# Nanobody mutations against an archaeal DUF424 family protein

The target, a DUF424 family protein from Archaea: MISVQFHENVVSLCDSELIGKTFEEGKHFLVVSEIFYRGEEMNKKKVIEVLKNAISINLVGKKTIAIALEEGFIQKKDIIHIQGVPHVQIYAF

The starting nanobody, numbered sequentially along its chain: EVQLVESGGGLVEAGGSLRLSCVASGLTLSKYNLAWFRQVPGQEREFVSHIGYNGGYTYYADSVKGRFTISRDNAKNAMYLQMNELKPDDTAVYYCAARKVGKYGSGPGYSADFWGQGTQVTVSS

Computed backbone of the complex, before any changes:
């Protein structure tokens, strides 16, 4: 399942099993905090509708990013990996 | 030819209200996520508000939340910004922007397919 949280200027979408974990590689780290990432559990169809409407997105995890790639919202070059965990940040501001 | 045309700007005293309009020609706004930005000369464009293609997921900058309301009317091919409780700090050129659904830009900053020419809003103290 994918956890979706709506913030004022960004929507976070995260593979639910990653919430609460921290990943670190070199100088980069990814904290998958509950406060930022835990939200409504959504299926693929709902996730696609969220991605259509958002202005800024923060994506974490293989399941979440596979949907965004497959549906054409992001490109492979937008993705960074931290300990094998894919992460995308696209902020309009 | 595609045009986004803002109107409704002007001079208003602090505490007053204005309603901006953005009317499109040459494109169907129902296929676009829409936003308002503003710019003071010599500064970067500042995000003001965003509305999703179906009217959902409205977003506001903290500086305008509670005072400004974005809306859209797809039948009129238009977007609006109701600005209440205006402050001198709201003085700027206001621009509408349209970004096609399903597109996120790479890199920092807002990536829009179309921008309007802008309308001046001036708030006197």
């Amino acid at each position: 399942m994918i956890s979706v949280q709506f913030h004022e200027n960004v929507v976070s979408l995260c593979d639910s099993e990653l919430i609460g974990k921290t990943f670190e590689e070199g100088k980069h780290f990814l904290v998958v905090s509950e406060i930022f990432y835990r939200g409504e559990e959504m299926n693929k169809k709902k996730v696609i509708e969220v991605l259509k409407n958002a202005i800024s997105i923060n994506l974490v995890g293989k399941k979440t990013i596979a949907i965004a790639l497959e549906e054409g919202f992001i490109q492979k070059k937008d993705i960074i990996h931290i300990q094998g965990v894919p992460h995308v940040q696209i902020y309009a501001f | 030819e595609v045009q986004l045309v803002e109107s409704g700007g002007g001079l208003v005293e602090a505490g007053g209200s204005l309603r901006l309009s953005c009317v499109a020609s040459g494109l169907t706004l129902s296929k676009y996520n829409l936003a308002w930005f503003r710019q003071v000369p010599g500064q970067e464009r500042e995000f003001v508000s965003h509305i999703g293609y179906n009217g959902g997921y409205t977003y506001y900058a903290d500086s305008v939340k509670g005072r400004f309301t974005i809306s859209r009317d797809n039948a009129k091919n238009a977007m609006y910004l109701q600005m209440n409780e205006l402050k001198p700090d709201d003085t700027a050129v206001y621009y509408c922007a349209a970004r096609k659904v399903g597109k996120y830009g790479s890199g920092p900053g807002y990536s829009a397919d179309f921008w309007g020419q802008g309308t001046q809003v001036t708030v006197s103290s």

All structures and outcomes here come from computed models of the interface, not from measurement.

## Contacts across the binder's loops

What happens with asparagine in place of Gly56 and glutamate in place of Ser106? The binder's Gly56 grazes target Asn53, and its Ser106 hydrogen-bonds to target Asp78. Predicted stability hardly changes, and the starting design remains the running best. Neither new residue keeps a lasting contact, suggesting that the serine's bond is dispensable.

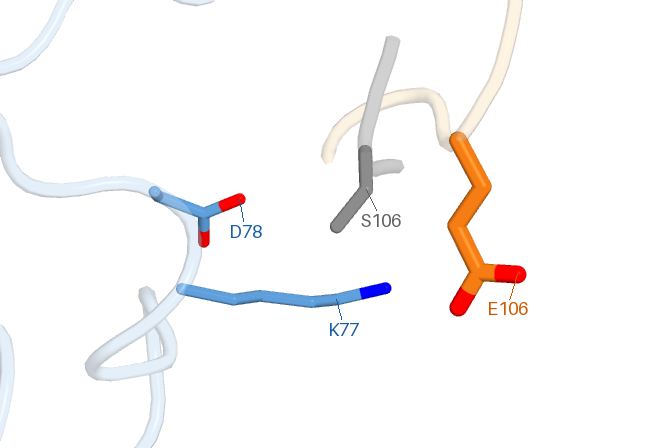
Glutamate in place of Ser106 near target Lys77 and Asp78, with the old side chain gray, the new one orange and target residues blue. Only one of the repeated predictions is pictured each time, with dashes for its possible hydrogen bonds; the discussion ignores those that don't recur across predictions.

How does the binder fare with tryptophan in place of Tyr53 and isoleucine in place of Tyr57? Tyr53 hydrogen-bonds to target Glu49 and lies against Lys52 and Asn53, while Tyr57 covers target Phe6, Val50 and Asn53. The modelled interface deteriorates, and the binder's placement becomes uncertain. Either a larger ring at 53 or the missing ring at 57 could be responsible.

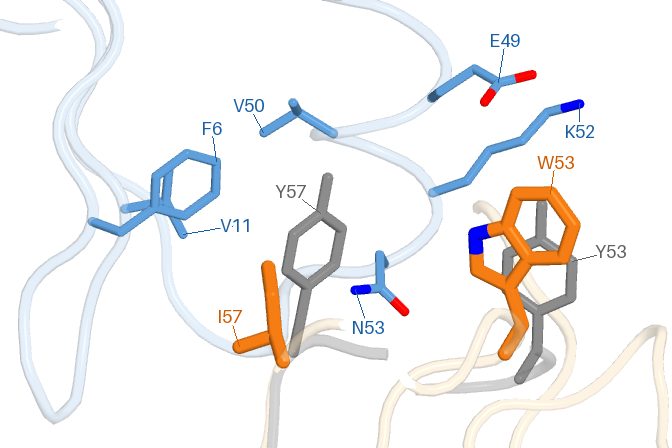
Tryptophan and isoleucine in place of Tyr53 and Tyr57, with target Phe6, Glu49, Val50, Lys52 and Asn53.

What about alanine in place of Gly105 and lysine in place of Gly109? These CDR3 glycines brush target Ile90 and target Tyr91 and Ala92, respectively. The modelled interface holds level, so neither mutation is kept. Both replacements make only glancing contacts, and lysine's flexibility may let it stay out of the way.

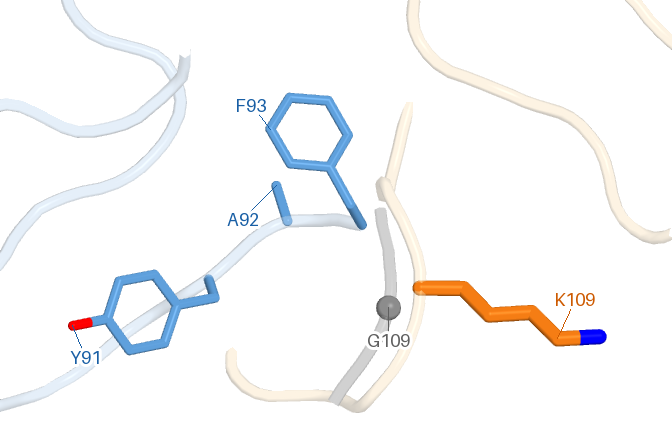
Lysine in place of Gly109, with target Tyr91, Ala92 and Phe93.

In CDR1, Asn33 hydrogen-bonds to the backbone of target Lys52. What does proline in place of Asn33 do? This lone mutation is predicted to destabilize the complex, leaving no reliable binding geometry. Proline cannot donate that hydrogen bond, and its ring may also distort the binder's backbone.

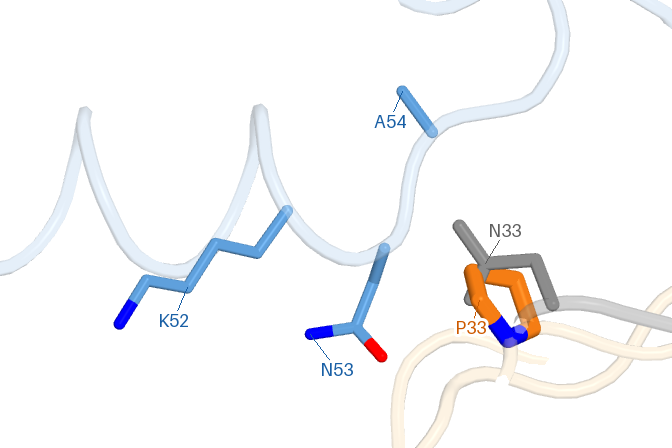
Proline in place of Asn33, with target Lys52, Asn53 and Ala54.

## Along CDR3

What follows from leucine in place of Lys100 and proline in place of Val101? Lys100 has no persistent target contact, and Val101 rests against target Lys52. Predicted stability stays about the same, and the running best stands. Proline preserves the contact, while leucine makes none. The binder's Arg99 loses its hydrogen bonds to the target backbone, perhaps offsetting small packing gains elsewhere.

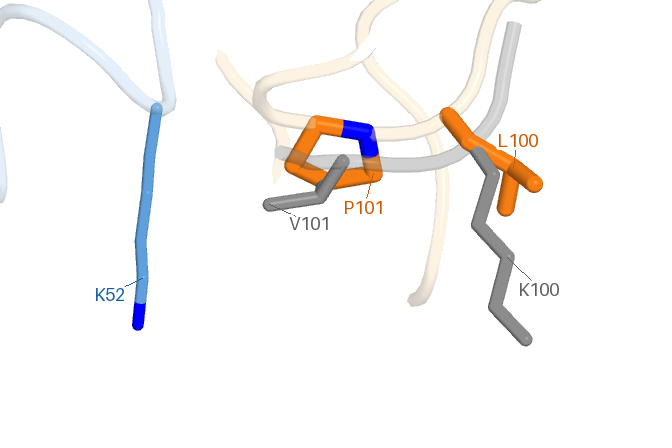
Leucine and proline in place of Lys100 and Val101, with target Lys52.

How do serine in place of Gly102 and arginine in place of Tyr110 affect the complex? Gly102 skims target Gly72 and Phe73. Tyr110 lies against target Ile55 and Ala92 and shares a backbone hydrogen bond with the latter. The pair is predicted to destabilize it, and the docking becomes doubtful. A charge may suit that nonpolar patch poorly, though the serine could also contribute.

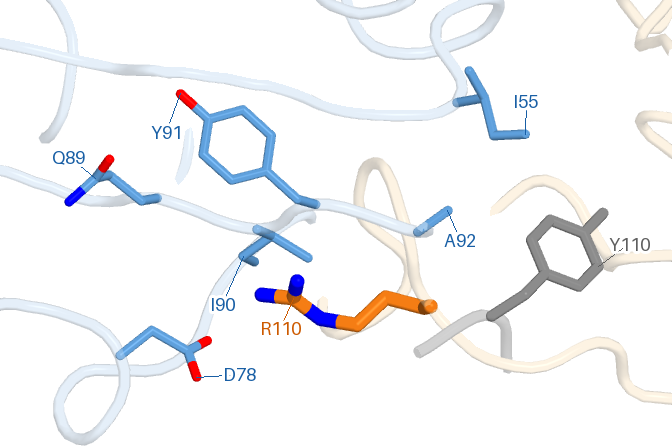
Arginine in place of Tyr110, laid onto the earlier design's pose, with target Ile55, Asp78, Ile90, Tyr91 and Ala92.

This round combines proline in place of Val101, which touches target Lys52, with threonine in place of Ser106, which bonds to target Asp78. What results? The modelled interface improves, and both mutations enter the running best. Proline still meets Lys52, threonine only grazes target Lys77 and Asp78, and the binder's Gly102 gains a backbone hydrogen bond with Lys52. The loop may be better positioned, but proline brought no gain alongside Leu100, so it cannot take sole credit.

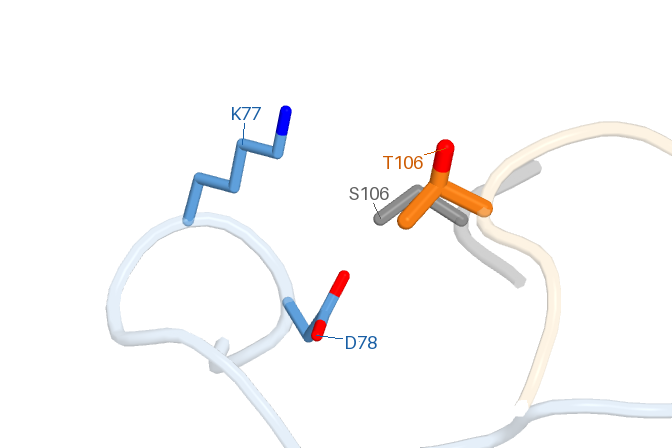
Threonine in place of Ser106, with target Lys77 and Asp78.

The binder's Tyr104 sits among target Ala54, Ile55, Ile57, Phe73 and Ile90, hydrogen-bonding to the backbone of Leu51. What does phenylalanine in place of Tyr104 do? It is predicted to stabilize the complex and is carried forward. The ring keeps those neighbors while giving up the bond. In so hydrophobic a pocket, burying a hydroxyl probably costs more than its hydrogen bond repays.

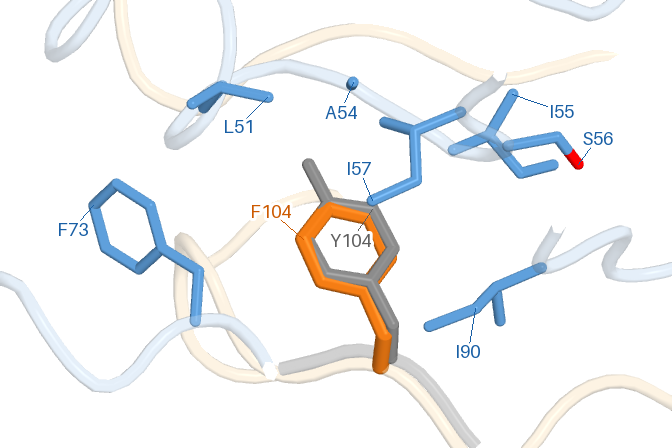
Phenylalanine in place of Tyr104, with target Leu51, Ala54, Ile55, Ile57, Phe73 and Ile90.

## The target's helix and neighboring hydrophobic surface

What comes of tyrosine in place of Asn54 and serine in place of Gly109? The binder's Asn54 hydrogen-bonds to target Glu49 and, through its backbone, to Asn53, while Gly109 brushes target Tyr91 and Ala92. The modelled interface deteriorates sharply, with no dependable placement. Since position 109 accepted lysine earlier, a bulky ring beside the target's helix is the likelier cause.

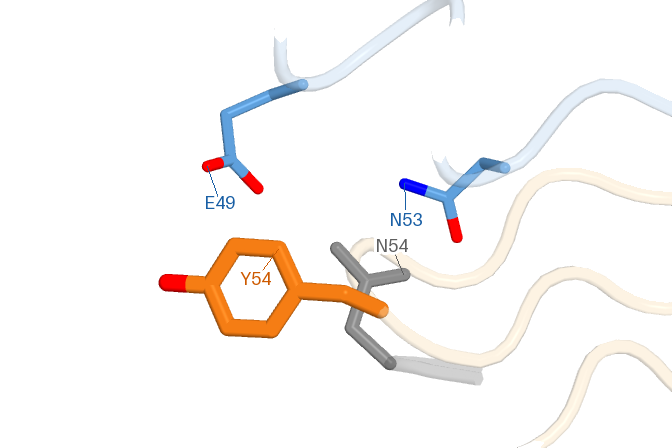
Tyrosine in place of Asn54, with target Glu49 and Asn53.

What about lysine in place of Phe104 and tryptophan in place of Tyr110? Phe104 fills the target's hydrophobic pocket, and Tyr110 lies on target Ile55 and Ala92. A large destabilization is predicted, and the models no longer settle on a convincing complex. Burying lysine's charge is probably costly, and tryptophan's own effect cannot be separated out.

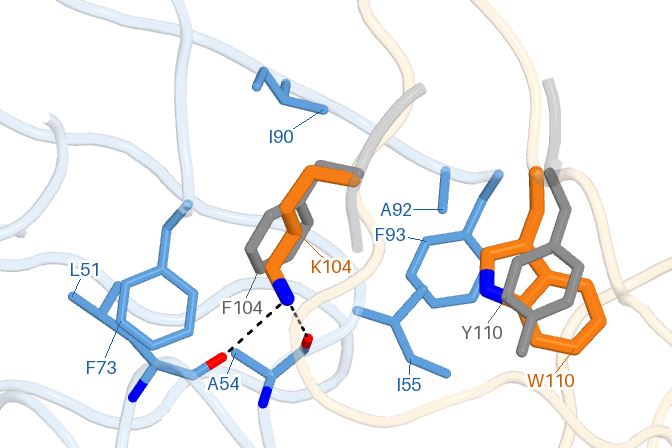
Lysine and tryptophan in place of Phe104 and Tyr110, with target Ala54, Ile55, Phe73, Ile90 and Ala92.

How does the binder respond to histidine in place of Tyr53 and aspartate in place of Gly109? Tyr53 engages target Glu49, Lys52 and Asn53, and Gly109 skims target Tyr91 and Ala92. The modelled interface deteriorates greatly. Yet histidine reaches the same partners, and aspartate makes no lasting contact. The binder's Tyr57 loses target Val50, but other contacts form, so the contacts do not explain the size of the drop.

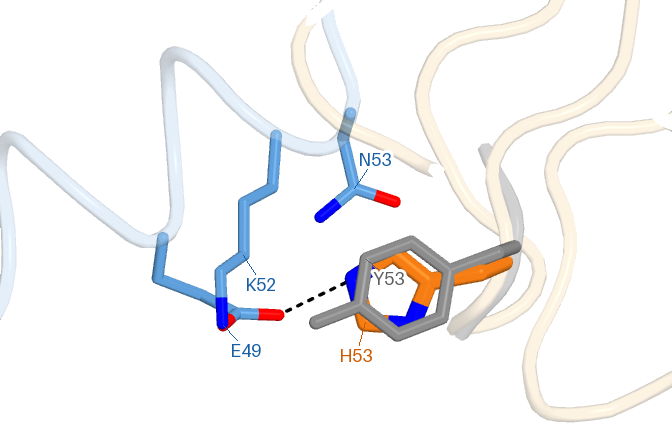
Histidine in place of Tyr53, with target Glu49, Lys52 and Asn53.

What is the effect of tyrosine in place of Gly52 and serine in place of Thr106? The binder's Gly52 grazes target Asn53, and Thr106 lightly touches target Lys77 and Asp78. These mutations are predicted to destabilize the complex severely, leaving its arrangement uncertain. Serine was accommodated in the starting design, which points to tyrosine crowding the space at 52.

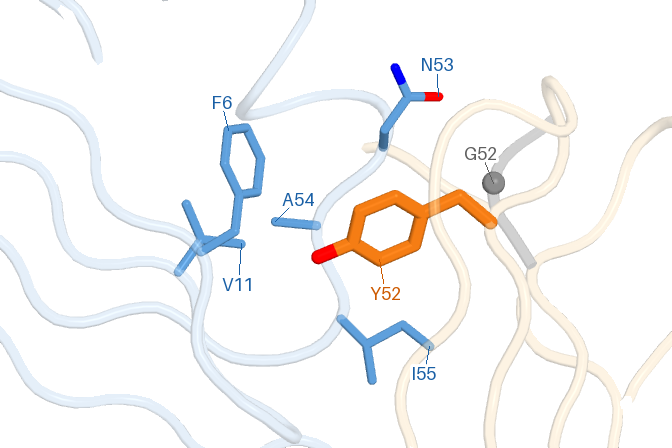
Tyrosine in place of Gly52, with target Phe6, Val11, Asn53, Ala54 and Ile55.

The binder's His50 hydrogen-bonds to the backbone of target Asn53 and touches Ile55, while Gly102 shares a backbone bond with target Lys52. What happens with leucine in place of His50 and asparagine in place of Gly102? The modelled interface deteriorates steeply, and no trustworthy pose emerges. Leucine cannot make histidine's bond, and a side chain at 102 may disturb the loop. Either could account for it.

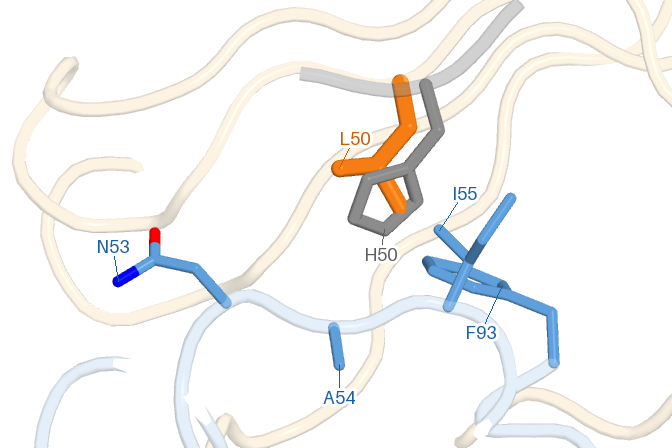
Leucine in place of His50, with target Asn53, Ala54, Ile55 and Phe93.

What do glutamate in place of Tyr57 and phenylalanine in place of Gly109 bring? Tyr57 covers target Phe6, Val50 and Asn53, and Gly109 brushes target Tyr91 and Ala92. The prediction is a much less stable complex of doubtful geometry. Glutamate removes aromatic packing and puts negative charge near target Glu49, though phenylalanine might also be too bulky.

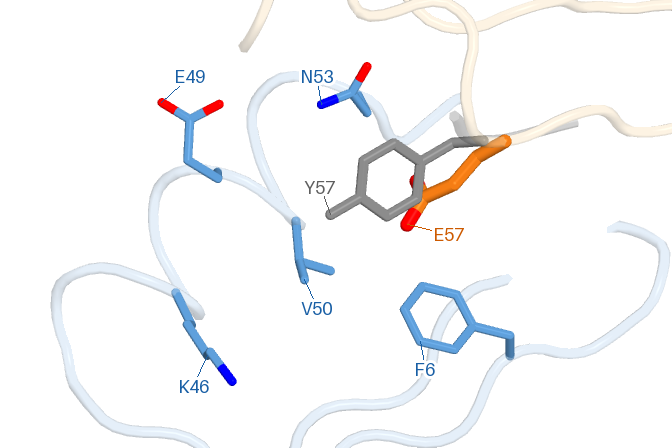
Glutamate in place of Tyr57, with target Phe6, Lys46, Glu49, Val50 and Asn53.

## Around the target's Asn53

How does CDR2 take leucine in place of Gly52 and serine in place of Tyr57? Both original residues meet target Asn53, the glycine lightly, and the tyrosine also covers target Phe6 and Val50. The modelled interface deteriorates drastically, and the binder cannot be placed with assurance. The pair plausibly adds bulk where room is scarce and removes it where packing matters.

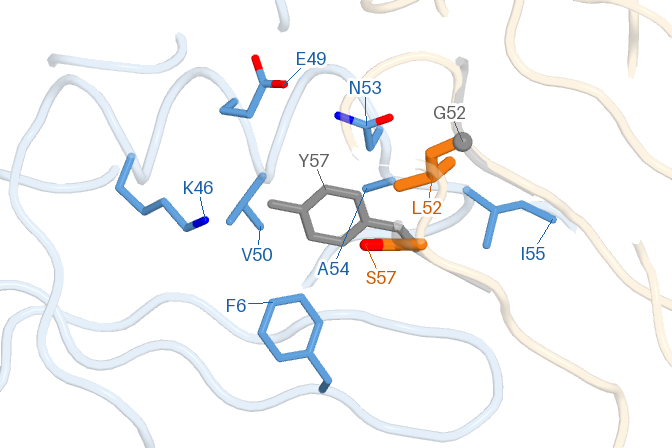
Leucine and serine in place of Gly52 and Tyr57, laid onto the earlier design's pose, with target Phe6, Val50, Asn53 and Ala54.

What about glutamine in place of Asn33 and tyrosine in place of Phe104? Asn33 bonds to the backbone of target Lys52 and touches Asn53, while Phe104 occupies the target's pocket. The pair is predicted to destabilize the complex greatly, with an unreliable pose. Tyrosine undoes an earlier gain but previously allowed docking, so glutamine's extra length probably adds to the damage.

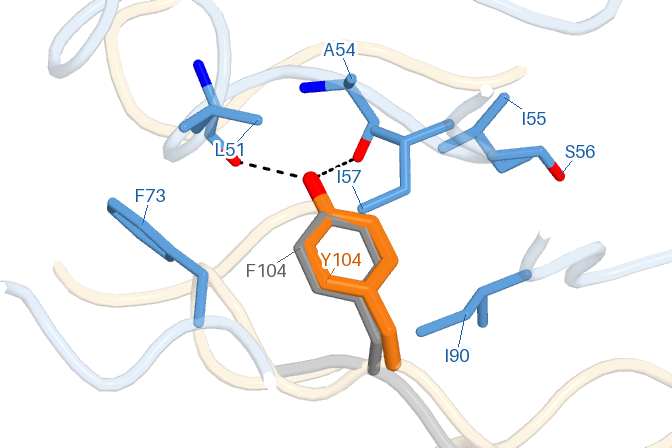
Tyrosine in place of Phe104, with target Leu51, Ala54, Ile55, Ile57, Phe73 and Ile90.

What follows from glutamate in place of Gly52 and serine in place of Gly105? These glycines skim target Asn53 and Ile90, respectively. Predicted stability falls a long way, and the binding mode is unresolved. Position 105 accepted alanine, whereas aromatic, aliphatic and acidic residues at 52 all accompany large losses. That suggests too little room at 52, although no round changes it alone.

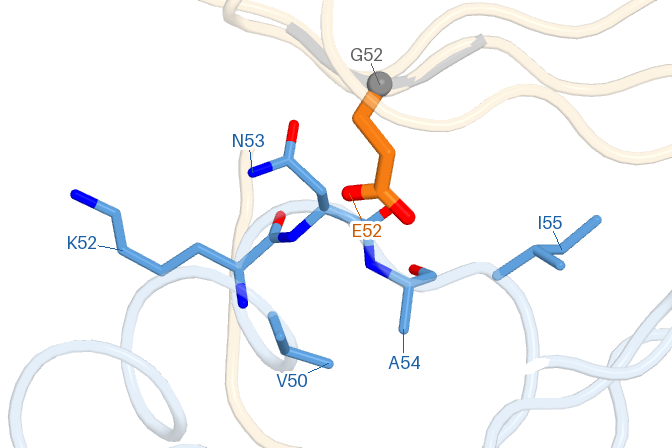
Glutamate in place of Gly52, laid onto the earlier design's pose, with target Val50, Lys52, Asn53, Ala54 and Ile55.

What happens with leucine in place of Asn54 and threonine in place of Ser111? The binder's Asn54 hydrogen-bonds to target Glu49 and Asn53, while Ser111 has no regular target contact. The modelled interface improves greatly, and both mutations join the running best. Leucine nestles against Glu49 and Asn53, keeping the backbone bond to the latter, while threonine stays clear of the target. The binder's Arg99 and Tyr110 lose bonds to the target backbone. Leucine probably drives the gain by covering the helix surface with less bulk than tyrosine, though it is not tested alone.

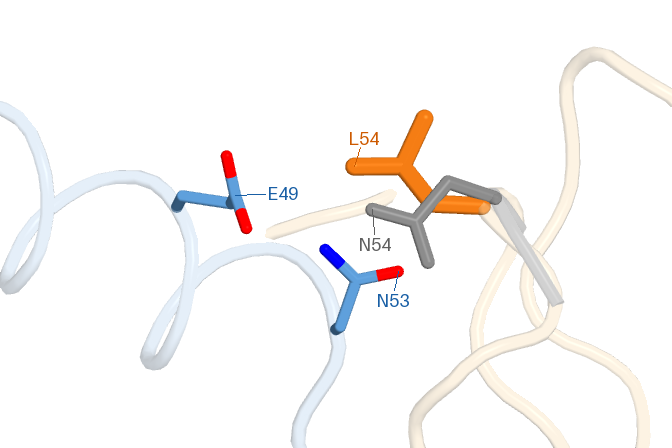
Leucine in place of Asn54, with target Glu49 and Asn53.

## What this target wants from a binder

The best design overall carries Leu54, Pro101, Phe104, Thr106 and Thr111. Its interface is confidently modelled and is predicted to be far more stable than the starting one.

Its sequence: EVQLVESGGGLVEAGGSLRLSCVASGLTLSKYNLAWFRQVPGQEREFVSHIGYLGGYTYYADSVKGRFTISRDNAKNAMYLQMNELKPDDTAVYYCAARKPGKFGTGPGYTADFWGQGTQVTVSS

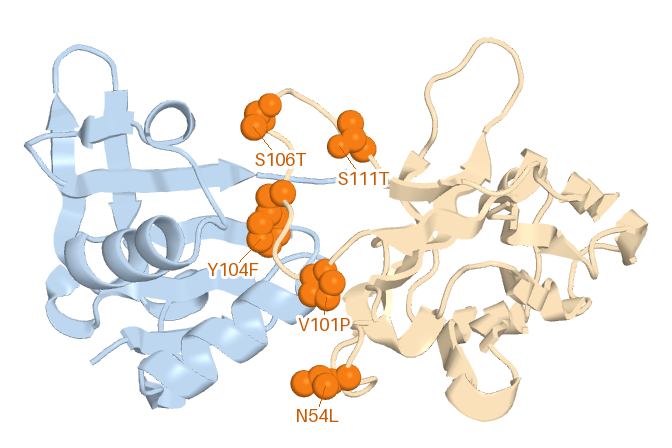
The whole final complex, with the target pale blue, the binder pale orange and side chains that differ from the start as orange spheres.

The predictions favor phenylalanine at binder position 104, in the pocket formed by target Ala54, Ile55, Ile57, Phe73 and Ile90. This is the only gain traced to a single mutation. Along the target's helix, they favor a medium-sized hydrophobic residue at binder position 54 and retaining Tyr53 and Tyr57. The binder's Phe47, Tyr59 and Tyr110 add aromatic packing around target Ile55.

They also favor keeping the binder's Asn33, His50 and Gly102, which hydrogen-bond to the target backbone at Lys52 and Asn53. Pro101 and Thr106 are favored as a pair.

Proline at binder position 33 is disfavored. On the less certain evidence of paired mutations, so are sizeable side chains at 52, a large ring at 54, loss of the ring at 57, and charge at 104 or 110.